Mutational analysis of a minibinder against a STAS domain protein

The target is a STAS domain-containing protein from an Ignavibacteriota bacterium.

Target sequence: MENELFNKMENKEVKSNADFYLSRKRNRFRNLYDNATDNTIVMLEIERGTVYDAKDFYEYVSNLIENDKTRIIIDLENVYFLDSVFFGSLIKLLKLADKKLGYVKLIVDYNSKPELLSISNFEGIFEIYPNLYSALNTNKAI

Starting binder: MSIVDKIAERFIERALERGLIEDDDAVVIMIVKGLALGYLEDPDFEPDDMKYYFPGGDIEELYEVLKEVVEEVREEEEEEQ

Predicted complex (target, then binder):
Amino acid sequence: MENELFNKMENKEVKSNADFYLSRKRNRFRNLYDNATDNTIVMLEIERGTVYDAKDFYEYVSNLIENDKTRIIIDLENVYFLDSVFFGSLIKLLKLADKKLGYVKLIVDYNSKPELLSISNFEGIFEIYPNLYSALNTNKAI
Amino acid sequence: MSIVDKIAERFIERALERGLIEDDDAVVIMIVKGLALGYLEDPDFEPDDMKYYFPGGDIEELYEVLKEVVEEVREEEEEEQ
């Protein structure tokens, strides 16, 4: 007992740069399940959606979809930049959810959106809402 | 220039020439690069998958342009070796 506790304390106090990096990557994504609407809200704790995070992001959300969380809302409120690889991951998730008769909706705060991205092109591909409340309470059948 | 960049540039040029798309801004470039990556990585990519990149577009024609461009760029990459 005493030895195990002591060893746990030592392991917690000794962290390499690799351990710190991996811990930080682990906290990039969170989700919350809303029982009332059967939506799963995915929150991104990153500001730039790029190749660095695209694979891990796809795996995180695709695992939710494969476990029958097929109504996905992705909160991009903190995201100011997307590269083509991360965009490709978003498209793959949309395709995966559609195959399970679900959907992928995006939360994009138009007031903070970078002017480099054309919002109209995103609205042509994804259902986009300005906040979570509207994303949960609006169905655009068309 | 990467193979994805070459495909994207040529796809956009040809799709514009054929009237299949109307814009070549930064967002369109990002979408087409995502398309090129998706096509190259997915052996089961289908013509109907074009709808996720160009909703409401001329899906079959856009898919044919993609196939043409990918084949051309691949052949050029082989000849450079």
């Amino acid at each position: 007992m005493e030895n195990e506790l002591f060893n746990k304390m030592e392991n917690k106090e000794v962290k390499s740069n690799a351990d710190f990096y991996l811990s930080r990557k682990r906290n990039r994504f969170r989700n919350l399940y809303d029982n009332a609407t059967d939506n799963t809200i995915v929150m991104l704790e990153i500001e730039r959606g790029t190749v660095y995070d695209a694979k891990d992001f796809y795996e995180y959300v695709s695992n939710l979809i494969e476990n029958d969380k097929t109504r996905i809302i992705i909160d991009l409120e903190n995201v100011y930049f997307l590269d083509s690889v991360f965009f490709g991951s978003l498209i793959k998730l949309l395709k995966l959810a559609d195959k399970k008769l679900g959907y992928v909706k995006l939360i994009v705060d138009y007031n903070s959106k970078p002017e480099l991205l054309s919002i109209s092109n995103f609205e042509g591909i994804f259902e986009i809402y300005p906040n979570l409340y509207s994303a949960l309470n609006t169905n655009k059948a068309i | 220039m990467s193979i994805v960049d070459k495909i994207a540039e040529r796809f956009i040029e040809r799709a514009l020439e054929r009237g299949l798309i109307e814009d070549d801004d930064a967002v369109v470039i990002m979408i087409v690069k995502g398309l090129a990556l998706g096509y190259l990585e997915d052996p089961d990519f289908e013509p109907d998958d074009m709808k996720y990149y160009f909703p409401g577009g001329d899906i079959e024609e856009l898919y044919e342009v993609l196939k043409e461009v990918v084949e051309e760029v691949r052949e050029e990459e082989e000849e450079e070796q």

All structures and effects described here are computed predictions, not measurements.

The first variant carries K33Y/Y52R, and the predicted verdict is strongly destabilizing for binding. Originally, binder K33 rests against target S84, while binder Y52 lies against target L94, K95 and D98 and hydrogen bonds to D98. The variant cannot be placed reliably, so its contacts are unknown. Arginine may be a poor substitute for an aromatic ring beside the target's positive K95, but either mutation could be responsible. The starting binder remains the current lead.

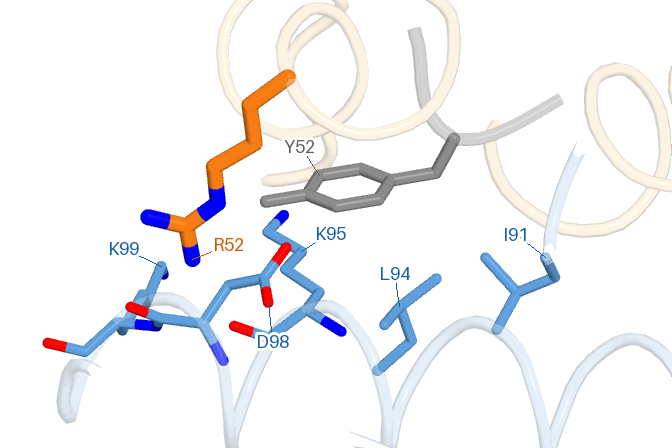
Y52R overlaid on the earlier pose near target L94, K95 and D98, with the old side chain gray, the new one orange and target residues blue. These views use one predicted model apiece and draw its polar contacts as dashes; a bond that most other predictions lack is treated as absent in the text.

Modelling V27G/P47A suggests better binding. In the binder's second helix, V27 sat against target S118 and N121, whereas glycine only grazes S118. Binder position 47 makes no lasting contact before or after. Removing valine may relieve crowding, or replacing proline may steady the third helix. This variant becomes the current lead.

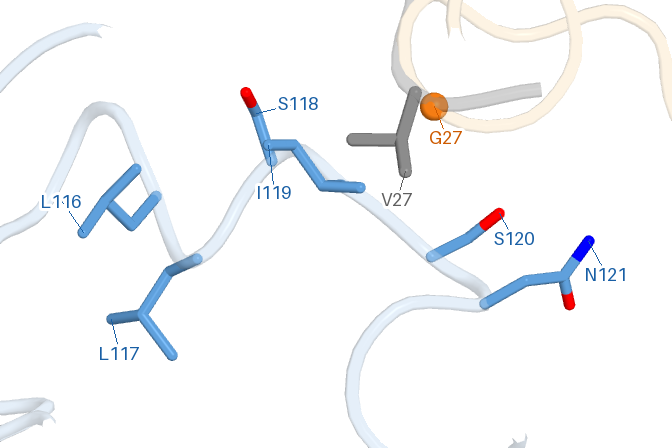
V27G beside target residues L116 to N121.

As a result of G27L/Y53F, much predicted affinity is lost. No reliable pose remains to replace the one in which binder G27 brushes target S118 and binder Y53 meets target I91. Leucine may be too bulky here, though loss of the tyrosine hydroxyl could also matter. The current lead stands.

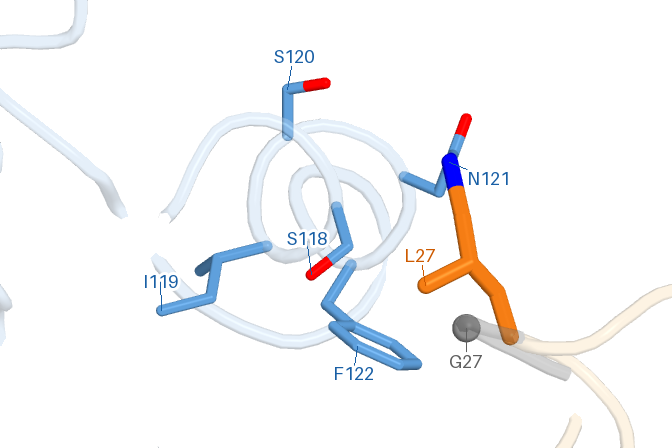
G27L beside target residues S118 to F122.

G27V/I29V/M30L in the binder is predicted to weaken binding greatly. Valine reaches target S118, N121 and F122, leucine keeps methionine's contacts with target D83, S84 and F87, and binder position 29 stays out of the interface. Added contact is evidently no guarantee of improvement, and the variant is dropped.

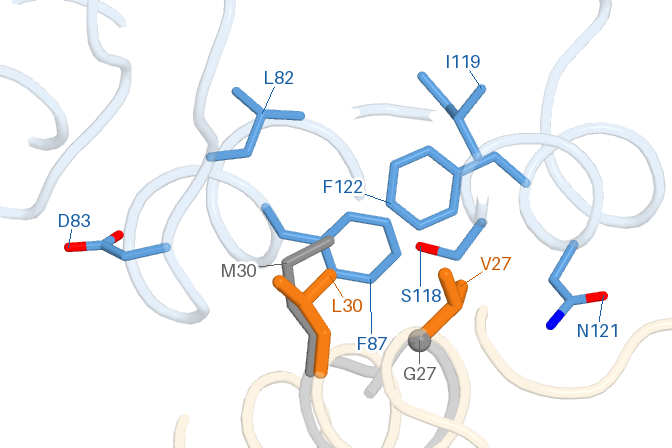
M30L and G27V near target D83, F87, S118, N121 and F122.

Introducing I31T/G38N raises the binder's predicted affinity. Isoleucine leaned on target F87 and I125, while threonine only skims these and N121. Where glycine had no steady partner, asparagine meets target G88 and K92 and hydrogen bonds to the G88 backbone. That bond is a plausible source of the gain, since glycine leaves its backbone accessible, but the mutations are not tested apart. Both enter the current lead.

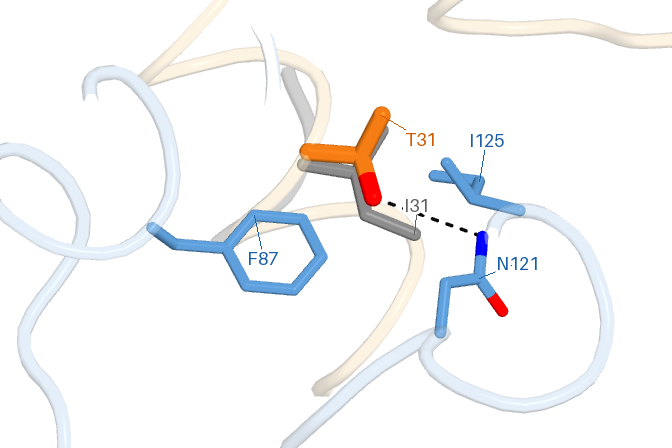
I31T near target F87, N121 and I125.

For the variant K6R/K33Q, the computed verdict is roughly neutral. Binder position 6 stays off the target, and glutamine rests on target S84 as lysine did, suggesting that this contact needs no positive charge. Neither mutation is kept.

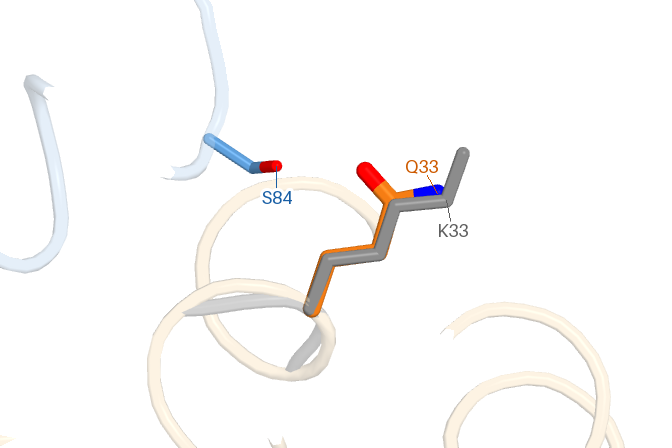
K33Q beside target S84.

Modelling K33W/N38Y/Y53E suggests far poorer binding. The replaced residues contacted target S84, G88, K92 and I91, and the variant has no dependable pose. Large rings may crowd the target, and glutamate is an unlikely partner for its hydrophobic I91. The current lead is unchanged.

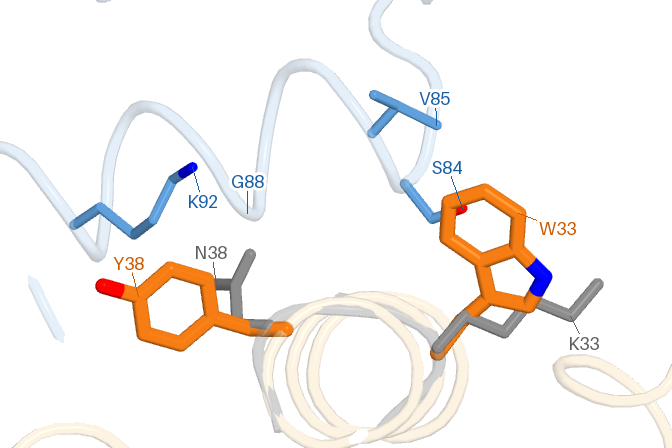
N38Y and K33W overlaid on the earlier pose near target S84, V85, G88 and K92.

As a result of D5E/G34A/D48E, predicted affinity is gained. Binder G34 lightly touched target S84 and G88; alanine also brushes F87 and I91, and binder L37 now reaches target S84. Binder position 5 has no steady contact, and position 48 loses a glancing one with target K99. The new methyl group may fill a small gap or stabilize the helix, although its share is not isolated. All three mutations join the current lead.

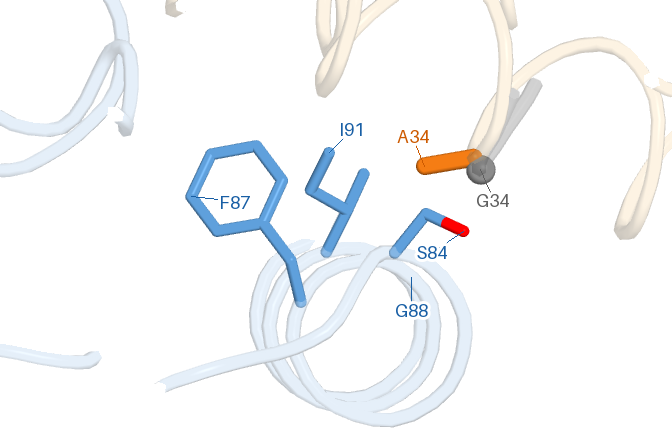
G34A facing target S84, F87, G88 and I91.

D49S/Y53V is expected to weaken binding sharply. Binder D49 formed a salt bridge with target K95, and binder Y53 covered target I91. The variant cannot be docked with confidence, perhaps because serine lacks the charge and valine the reach. It is discarded.

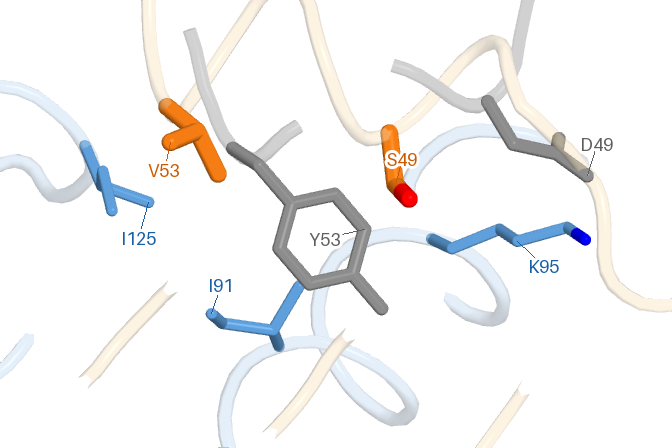
D49S and Y53V overlaid on the earlier pose near target I91, K95 and I125.

Introducing M30F/Y52F lowers predicted affinity. Binder F30 gains target L82 and a backbone hydrogen bond to S84, but loses S120. Binder F52 keeps tyrosine's neighbors but has no hydroxyl to bond with target D98. Binder A26 and K33 also lose hold of target I119 and S84, respectively. Either the missing hydroxyl or repacking around the new ring could explain the decline, and neither mutation is retained.

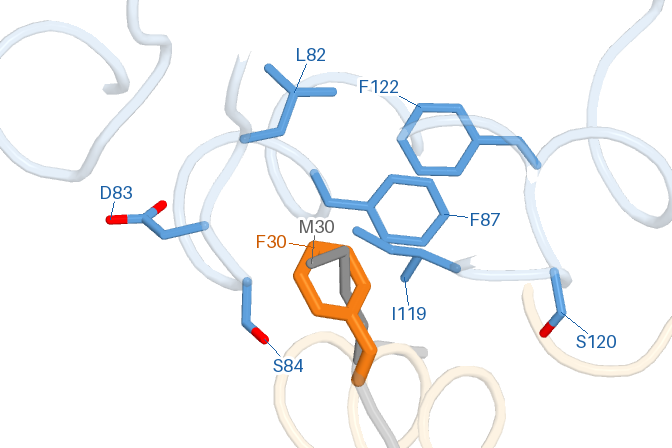
M30F among target L82, D83, S84, F87, I119 and S120.

The variant E22K/L66I is judged about neutral for predicted binding. Neither position, in a binder loop and the fourth helix, engages the target before or after. Binder A26 loses target I119, so that contact seems dispensable. The current lead stays.

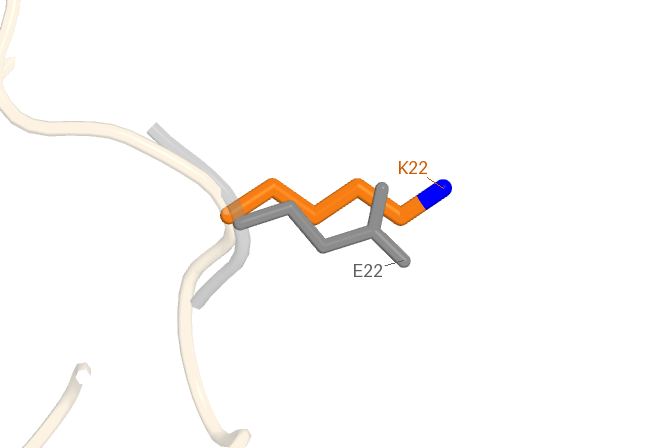
E22K, with no target residue near enough to draw.

Modelling L37F/E41R suggests essentially unchanged binding. Phenylalanine keeps leucine's contact with target V85 but not S84, and arginine gives up glutamate's salt bridge to target K92. Either these interactions contribute little or the mutations offset each other. The variant is not adopted.

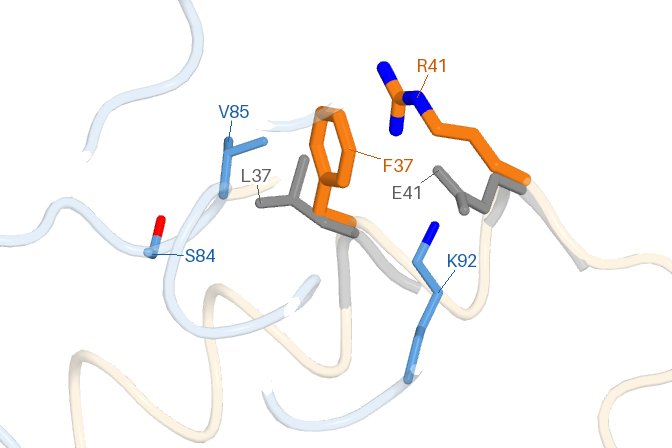
L37F and E41R near target S84, V85 and K92.

With G27V/M30L, predicted affinity is lost. Valine presses on target residues S118 to N121, which glycine only skimmed, while leucine retains methionine's partners and binder A26 loses target I119. This stretch may leave little room for a side chain, or branched leucine may fit less well than flexible methionine. The current lead holds.

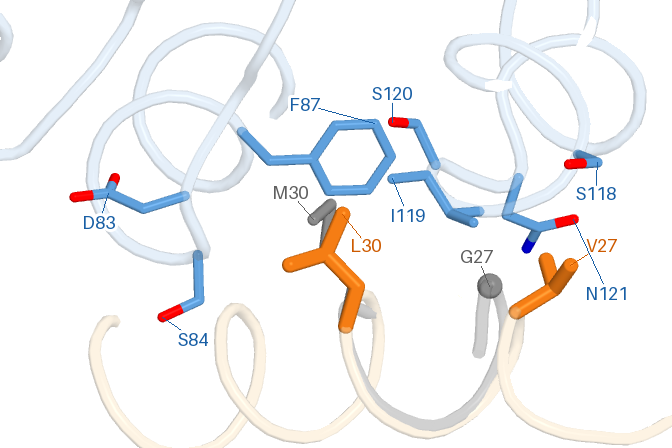
M30L and G27V near target D83, S84, F87 and S118 to N121.

T31S/K33L/Y52E is predicted to weaken binding severely. In the current lead, T31 grazes target F87, N121 and I125, K33 meets target S84, and Y52 bonds to target D98. The variant yields no trustworthy pose and is set aside. Glutamate removes the ring and could repel target D98, though the other mutations may contribute.

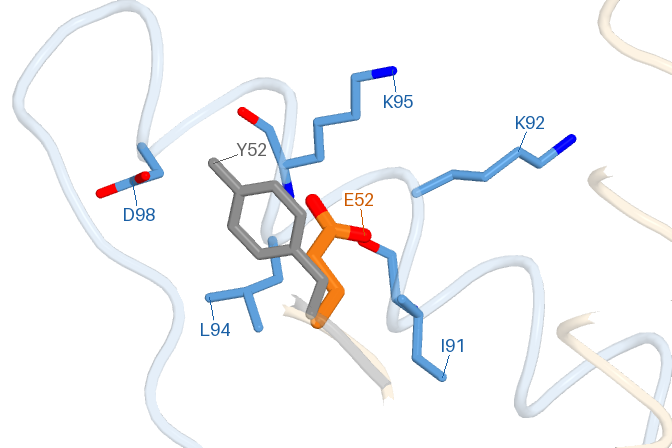
Y52E overlaid on the earlier pose near target L94, K95 and D98.

Introducing G27V/N38D greatly lowers predicted affinity. Valine contacts target I119 and N121. Aspartate stays against target K92 but loses the bond to the G88 backbone, plausibly because it lacks asparagine's hydrogen bond donor. Binder A26 and L37 also lose target I119 and S84, respectively. New salt bridges, from binder D38 to target K95 and binder D49 to target K99, do not compensate, and the variant is dropped.

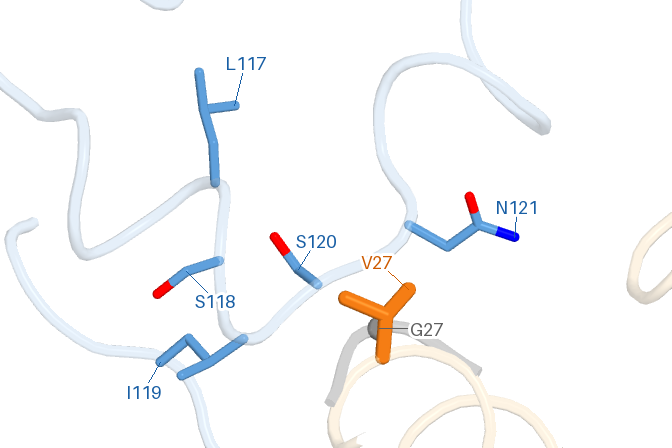
G27V beside target residues L117 to N121.

For E41D/D49R, the computed verdict is strongly destabilizing for binding. The shorter aspartate only grazes target K92, losing the salt bridge, while arginine replaces the bridge to target K95 with a close approach of like charges. Binder A26, M30 and N38 also lose packing against target I119, S120 and G88, respectively. Since losing the K92 bridge was tolerated in L37F/E41R, the charge reversal is the likelier cause. Neither mutation is kept.

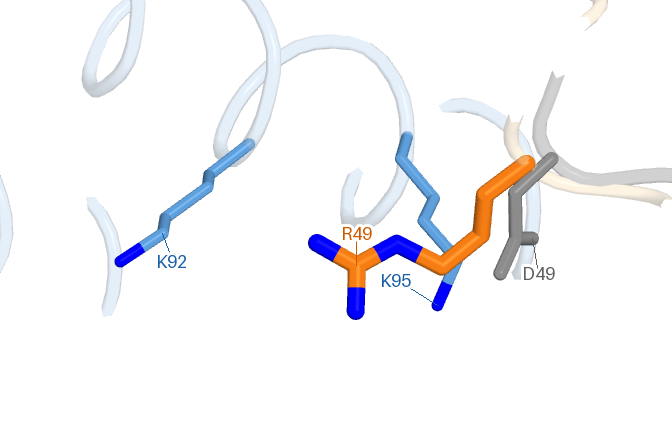
D49R near target K92 and K95.

The best design is therefore the current lead, D5E/V27G/I31T/G34A/G38N/P47A/D48E, which has a confidently modelled interface and is predicted to bind far better than the starting binder.

Final sequence: MSIVEKIAERFIERALERGLIEDDDAGVIMTVKALALNYLEDPDFEAEDMKYYFPGGDIEELYEVLKEVVEEVREEEEEEQ

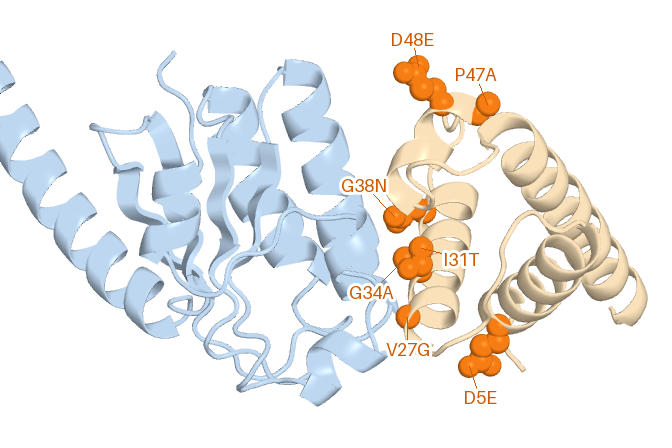
The final complex, with the target pale blue, the binder pale orange and side chains that differ from the start as orange spheres.

The predictions favor an interface carried by the binder's second and third helices. On the second, M30 spreads across target D83, S84, F87, I119 and S120, and N38 offers a neutral amide to the target's G88 backbone. Small residues accompany them: glycine at 27, threonine at 31 and alanine at 34. There is more latitude at binder position 33 (lysine or glutamine against target S84), position 37 (leucine or phenylalanine against target V85) and position 41, whose salt bridge appears optional.

On the third helix, the predictions favor acidic D49 opposite target K95, Y52 with its ring on target L94 and K95 and its hydrogen bond to D98, and Y53 against target I91. They disfavor variants with bulk at binder position 27, leucine or phenylalanine at 30, large rings at 33, a positive charge at 49, or replacements for N38 or either tyrosine. Because every variant combines mutations, these preferences for individual positions remain inferences.